# Side-chain replacements in a minibinder against a bacterial DUF1844 protein

The binder covers a mostly helical surface of a bacterial DUF1844 domain-containing protein. Nonpolar and small polar side chains line one target helix, proline-containing loops lie at either end of it, and another helix presents several acidic residues.

Target sequence: MTEDCPDKKPKLVIDSDWKQQVEREKQQMEEELKRSFERKTDLPPADFMLHCASLGTQALILMGALAHPETGQYVVDLEQARFLIDTIEVLQAKTKGNLTPEEDQSLKNLLGDLKVEWVRALNRPAPAGGK

Starting minibinder, 70 residues: ESEYRRLLRSPEVRRVLREPLRYTFYNASGRHPRDEAIDRFLDQVEGSEDEGVIRAFMRGYGVPIRRYLQ

This is the structural model for those sequences.
């Protein structure tokens, strides 16, 4: 009794209509998912350099170079600042060969600037609130 | 006085920086900063006596700024 065989059997007119129905429903579901995910948000489009700049700004705050925008207070956590700089370096290594020339140069500049500022922060007297 | 400091006085540059900075501070705090807080932060960057701070900030956002200004 093999009339229950899988989809390999040639589909007669009835099976052809059934397969077309399943395919249309699948396509409709995929289109609905696509429309739902394409809904815009208020945030900027995802961007690699935007993310790196975000990490860099957070590192500057943790170096005591800029006050936190929420509290207005200067904080110093050089280990965490260094971790953020190291994270950007990891991202640079993982994206090597995949950046536009502009992105590559911006990332090199950002890292160089952050490292200089991190060393300057090491040499500042604690607390760094006077800056 | 650096060209970066001058750019931070531009209302167009500041307007372009608001969305990137919402991203930056949303990720750090889990809250959306008010525009006033962003403006005060940008005043802080622009007024920094350490040109290295200004340069690091502006070089990090240079590619995003160009993409938003188109």
């Amino acid at each position: 009794m093999t009339e229950d065989c899988p989809d390999k059997k040639p589909k007669l007119v009835i099976d052809s209509d059934w397969k077309q129905q399943v395919e249309r429903e699948k396509q409709q579901m995929e289109e609905e998912l696509k429309r739902s995910f394409e809904r815009k948000t208020d945030l900027p489009p995802a961007d690699f350099m935007l993310h790196c700049a975000s990490l860099g700004t957070q590192a500057l705050i943790l170096m005591g170079a800029l006050a936190h925008p929420e509290t207005g207070q200067y904080v110093v956590d050089l280990e965490q600042a260094r971790f953020l700089i190291d994270t950007i370096e990891v991202l640079q290594a993982k994206t090597k060969g995949n950046l536009t020339p502009e992105e590559d140069q911006s990332l090199k500049n950002l890292l160089g600037d952050l490292k200089v500022e991190w060393v300057r922060a090491l040499n500042r007297p604690a607390p760094a609130g006077g800056k | 006085e650096s060209e970066y400091r001058r750019l931070l006085r531009s209302p167009e540059v500041r307007r372009v920086l608001r969305e990137p900075l919402r991203y930056t501070f949303y990720n750090a705090s889990g809250r959306h900063p008010r525009d006033e807080a962003i403006d005060r932060f940008l005043d802080q960057v622009e007024g920094s006596e350490d040109e290295g701070v200004i340069r690091a900030f502006m070089r990090g956002y240079g590619v995003p700024i160009r993409r938003y200004l188109q």

All structures and effects on binding described here are predicted by computation, and none is measured experimentally. Each variant is built on and compared with the parent, meaning the best design up to that point. Numbered positions always belong to the binder.

## The helical face and its flanking loops

The first variant combines T to I at position 24 with Y to H at position 61. In the parent, the threonine of binder helix 2 rests against target S54 and T57, while the tyrosine of helix 4 touches target L50 and A53 and hydrogen-bonds to T57. The pair is predicted to be tolerated, with no clear gain, so the parent stays. Isoleucine keeps the threonine's neighbours, whereas histidine retains only target A53. New contacts from binder Y26 and H32 to target L43 may offset the loss.

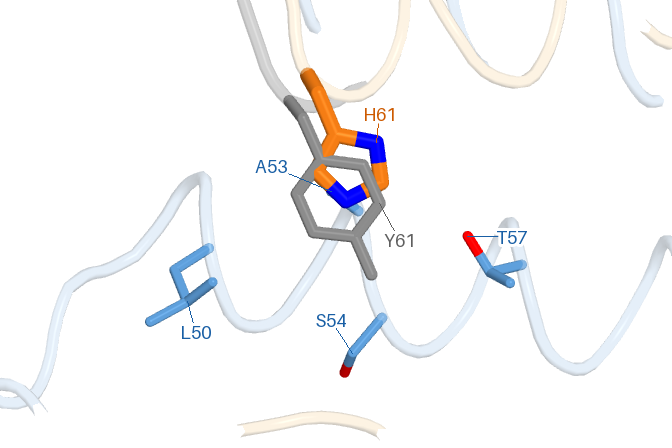
Y to H at position 61 beside target L50, A53, S54 and T57, with the old side chain gray, the new one orange and target residues blue. The close-ups each come from a single predicted structure, whose polar contacts are dashed; a bond that most other predictions lack is treated as absent in the text.

The next variant carries D to N at position 50 and A to W at position 56. The aspartate, in a loop, forms a salt bridge with target R120 but lies near the like-charged E117; the alanine, in helix 4, meets target L60 and D113. Together the replacements are predicted to be severely damaging. Asparagine hydrogen-bonds to target E117 and R120, and tryptophan reaches between the target helices to residues including G56, L110 and L114. Binder F41 loses target I61, and binder P20 loses target L50. The bulky ring may pry the surfaces apart, although this variant cannot separate the two effects.

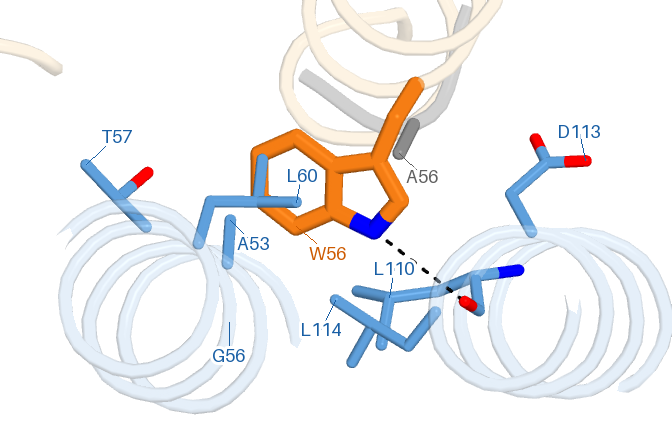
A to W at position 56, with target A53, G56, T57, L60, L110, D113 and L114.

Near the binder's C terminus, Y to Q at position 68 removes a ring that lies against target P44. The predicted effect is neutral, and the parent is retained. Glutamine finds no lasting partner on the target, which suggests that this peripheral aromatic contact is dispensable.

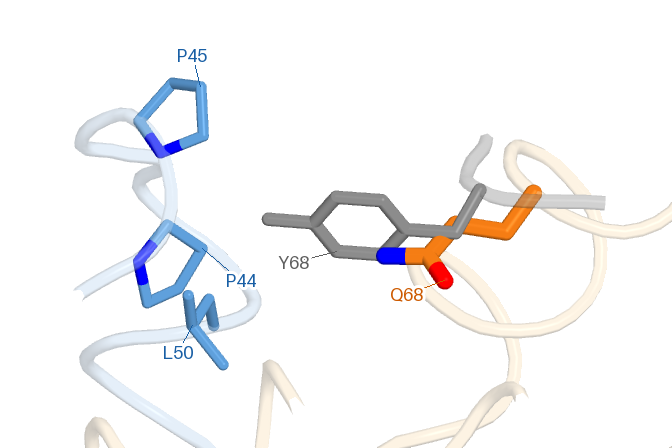
Y to Q at position 68, with target P44, P45 and L50.

R to P at position 55 replaces a helix 4 arginine that leans on target D113 and forms a salt bridge with it. This replacement is predicted to be damaging. Proline only grazes D113 and cannot complement its charge. It also lacks the backbone amide hydrogen that helices use for hydrogen bonding, so local strain may add to the cost.

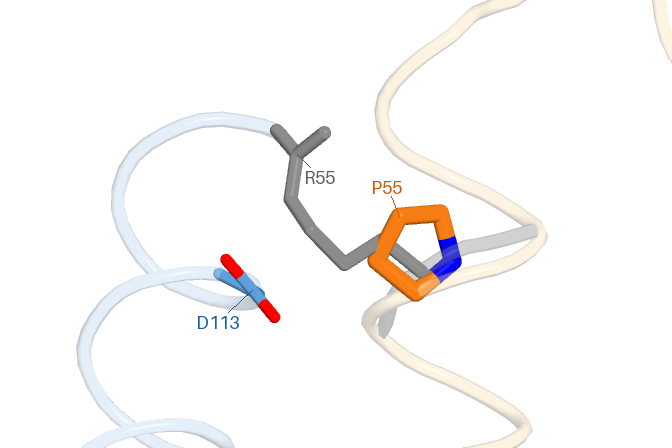
R to P at position 55, with target D113.

In binder helix 3, F to K at position 41 exchanges a ring nestled among target T57, I61, L66 and P69. The prediction is strongly damaging. Lysine keeps contact with target P69 and hydrogen-bonds to the backbone of A67, but leaves the rest of the patch. That polar bond is probably poor compensation for putting a charge where a broad, largely nonpolar surface was covered.

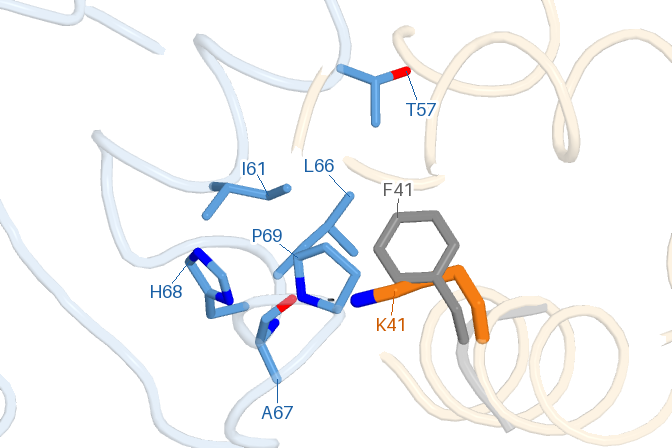
F to K at position 41, with target T57, I61, L66, A67, H68 and P69.

R to K at position 66 alters a helix 4 residue that lies along target E102 and pairs with its charge. Lysine is predicted to be tolerated, and the parent is unchanged. The salt bridge survives without the close packing, so a positive charge appears sufficient here.

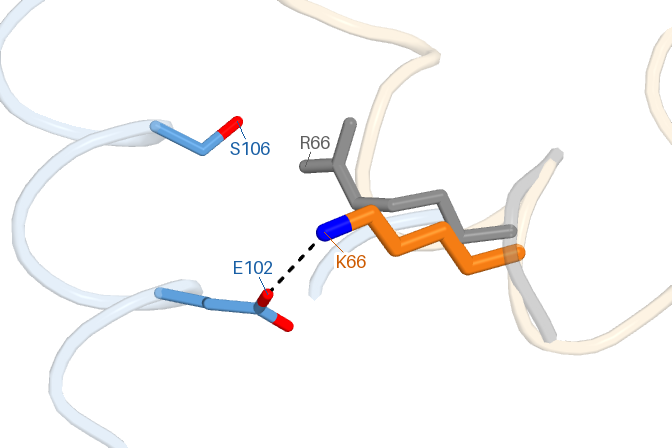
R to K at position 66, with target E102 and S106.

Another variant joins Y to L at position 23 with G to Y at position 52. The original tyrosine, in helix 2, spans target P44, L50, H51 and S54 and hydrogen-bonds to H51; the glycine, in helix 4, hardly reaches target E117 and R120. The combination is predicted to be neutral and is not carried forward. Leucine touches only target L43, while the new tyrosine lies against target D113, V116 and R120. A gain at one site may balance a loss at the other, but neither replacement is tested alone.

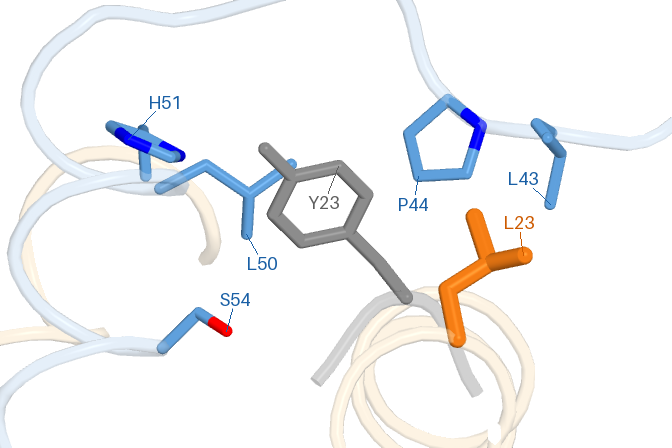
Y to L at position 23, with target L43, P44, L50, H51 and S54.

## Binder loops and charged edges

R to H at position 31 changes a loop residue that forms a salt bridge with target E70. The replacement is predicted to be advantageous, and this variant becomes the parent. Histidine makes no persistent target contact in this model, so the contacts do not explain the gain.

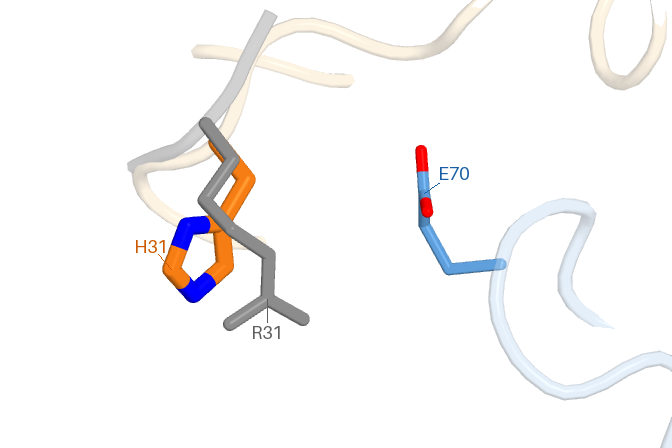
R to H at position 31, with target E70.

On this background, E to D at position 19 accompanies R to P at position 59. The glutamate of helix 2 touches target P44, and the arginine of helix 4 contacts target N109 and forms a salt bridge with D113. The computed effect is damaging. Aspartate still meets P44 and proline still meets N109, but the bridge is gone. As at position 55, lost charge pairing and a proline within the helix are plausible causes, though a contribution from position 19 cannot be excluded.

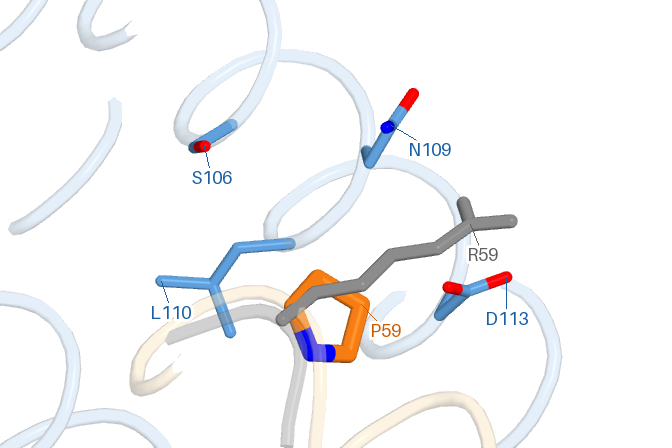
R to P at position 59, with target S106, N109, L110 and D113.

D to N at position 50 now appears alone, neutralizing the aspartate that pairs with target R120 and sits close to target E117. By itself it is predicted to be damaging. Asparagine hydrogen-bonds to both residues. In this parent, the salt bridge may be worth more than relief from the nearby repulsion, a balance that could depend on the surrounding structure.

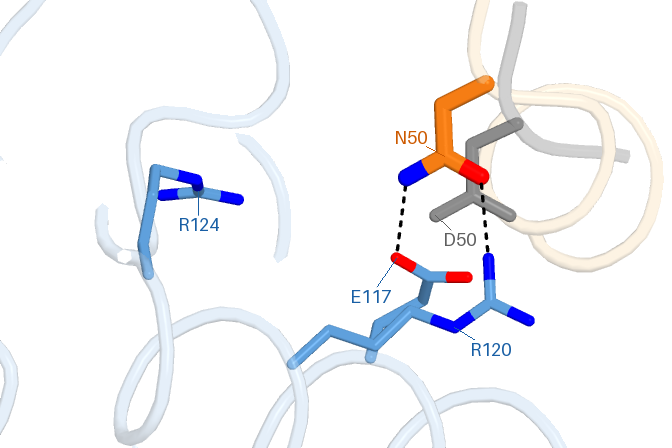
D to N at position 50, with target E117, R120 and R124.

H to I at position 32 replaces a loop histidine that only brushes target L43 and E70. Isoleucine is predicted to be advantageous and joins binder H31 in the new parent. It settles against target L43, and hydrogen bonds appear from binder N27 to target S54 and from binder Y61 to target T57. A branched nonpolar side chain probably suits the leucine better than a polar ring does, and may steady this edge of the interface.

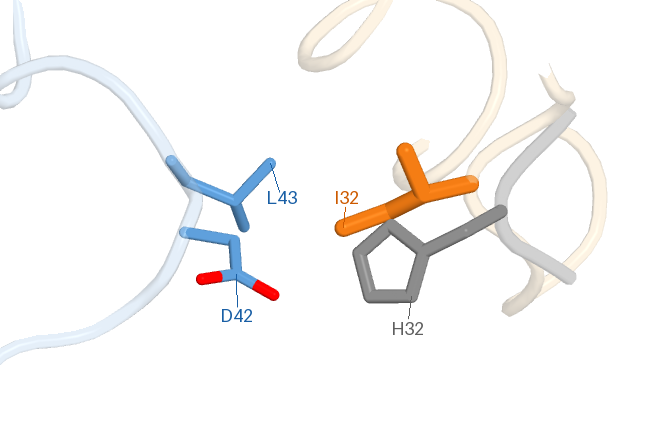
H to I at position 32, with target D42 and L43.

## The central helix and its surroundings

N to Q at position 27 lengthens the helix 2 amide that hydrogen-bonds to target S54. The change is predicted to be tolerated, without displacing the parent. Glutamine makes only glancing contact with target H51 and Q58. Binder T24 takes up a hydrogen bond to S54, which may explain why little changes.

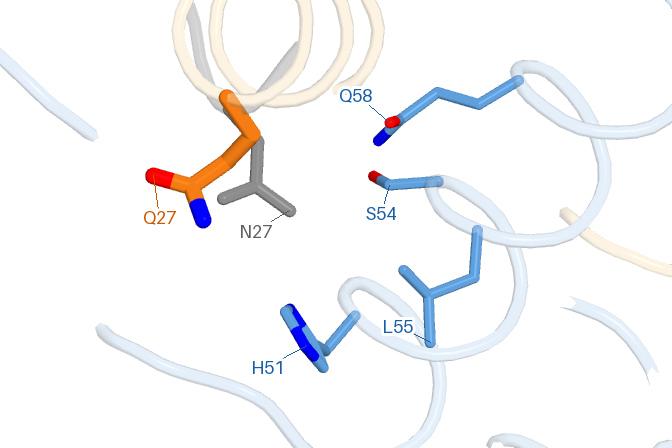
N to Q at position 27, with target H51, S54, L55 and Q58.

G to W at position 60 adds a side chain to helix 4 where glycine lies just within reach of target M49, A53 and L110. This variant is predicted to be damaging. Tryptophan contacts target G56, L60, L110, D113 and L114 and hydrogen-bonds to D113. Elsewhere, binder Q44 loses its hydrogen bond to target Y74, binder D50 a salt bridge to target R124, and binder V53 its contact with target A65. The ring occupies much the same site as tryptophan at position 56, and apparently fits only by shifting other parts of the binder.

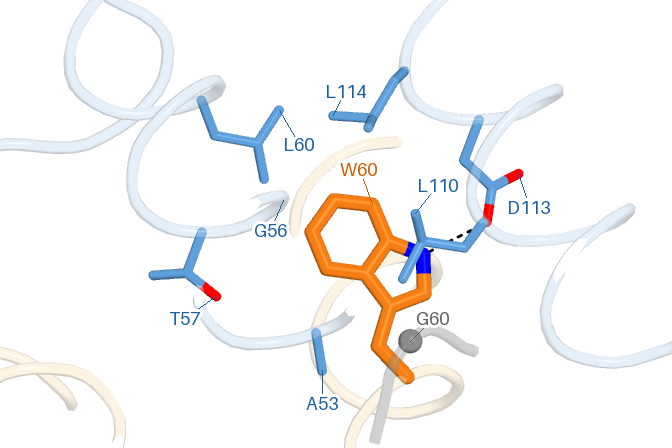
G to W at position 60, with target A53, G56, T57, L60, L110, D113 and L114.

A to V at position 28 comes with V to K at position 53. The alanine, in helix 2, touches target Q58, and the original valine, in helix 4, sits against target A65 and L66. A severely damaging effect is predicted. The new valine extends to target I61 and H68, while lysine keeps target A65 and hydrogen-bonds to its backbone but gives up L66. Binder Y23 also loses its contacts with target P44 and L50 and its hydrogen bond to H51. Added bulk, a charge beside the nonpolar loop, or both may tilt the binder.

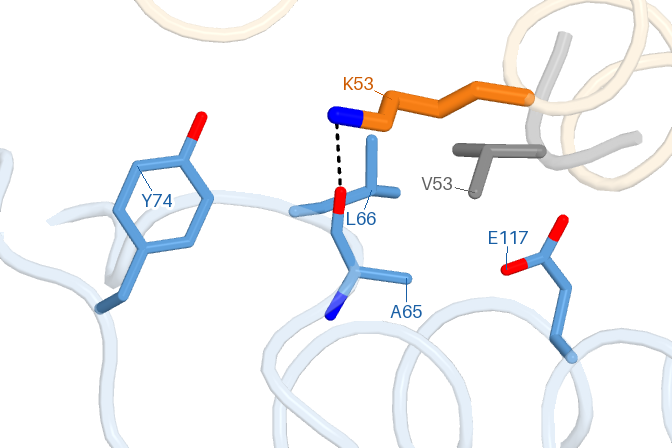
V to K at position 53, with target A65, L66, Y74 and E117.

F to L at position 25 exchanges a helix 2 ring that rests on target P69. Leucine is predicted to be damaging. It still touches the proline, but binder F41 no longer does, and binder A28 loses target Q58. Aromatic faces pair well with proline rings, and the phenylalanine may also support its neighbours in a way that the smaller leucine cannot.

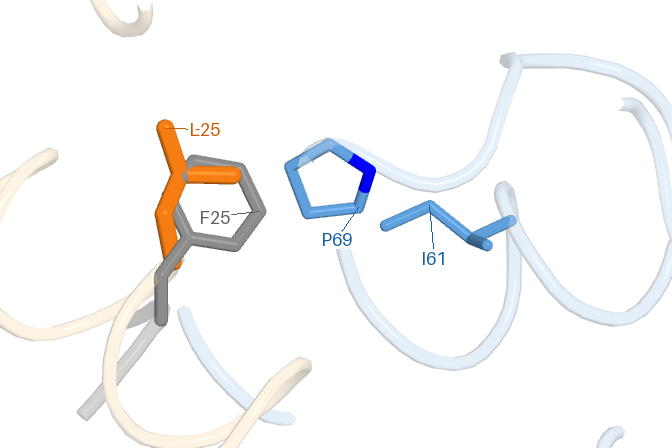
F to L at position 25, with target I61 and P69.

P to A at position 20 is combined with D to N at position 50. The proline, in helix 2, contacts target L50; the aspartate in this parent bridges to target R120 and R124 while remaining near E117. The pair is predicted to be advantageous, and both replacements are kept. Alanine only skims target L50 and S54, and asparagine hydrogen-bonds to target E117. Binder T24 replaces N27 as the hydrogen-bond partner of target S54, and binder Q44 gains contact with target L66. Alanine may regularize helix 2, but it is not tested alone. Because asparagine by itself is predicted to be damaging in an earlier parent, it may either be outweighed here or behave differently in this setting.

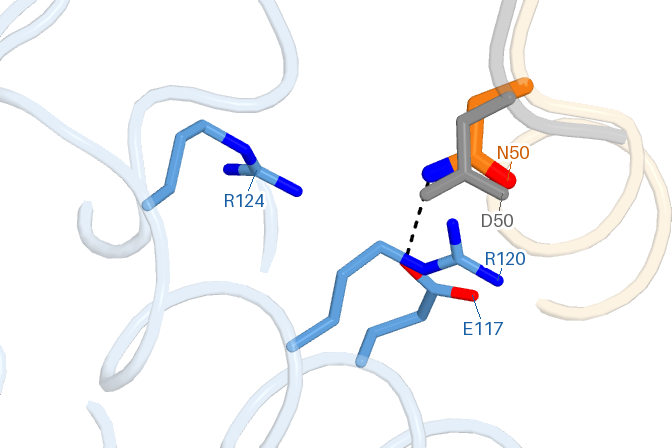
D to N at position 50, with target E117, R120 and R124.

## The whole interface

The best design overall carries P to A at position 20, R to H at position 31, H to I at position 32 and D to N at position 50. Together these are predicted to be highly advantageous relative to the starting design, and the interface is modelled with confidence.

Final sequence: ESEYRRLLRSPEVRRVLREALRYTFYNASGHIPRDEAIDRFLDQVEGSENEGVIRAFMRGYGVPIRRYLQ

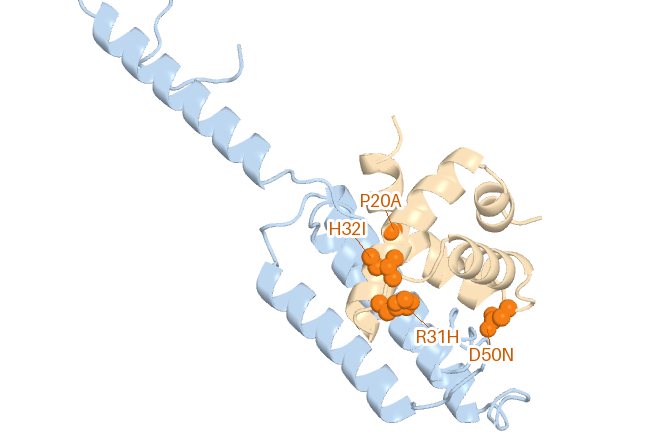
The final complex, with the target pale blue, the binder pale orange and the side chains that differ from the start as orange spheres.

The predictions favor a nonpolar cover over target I61, L66 and P69, supplied by aromatic rings at positions 25 and 41 and valines at positions 45 and 53. Binder Q44 adds hydrogen bonds to the same target loop. Along the central target helix, binder Y23, T24 and Y61 combine packing with hydrogen bonds to target H51, S54 and T57, although each can be replaced within a paired variant at little predicted cost.

Opposite the acidic residues, the favored design keeps positive charges: positions 55 and 59 face target D113, position 66 faces E102, and position 67 faces D47 and E103. Lysine serves as well as arginine at position 66, and positions 27 and 68 accept glutamine. At the edges, the predictions favor a nonpolar side chain at position 32 against target L43, histidine over arginine at position 31, and asparagine at position 50 only in the variant with alanine at position 20.

The predictions argue against proline in place of the helix 4 arginines facing target D113, lysine against the nonpolar patch, and tryptophan in place of the small residues at positions 56 and 60. The evidence is most direct at positions 41, 55 and 60, each replaced alone. Added contacts at one site are no assurance of stronger predicted binding when the rest of the interface must move to admit them.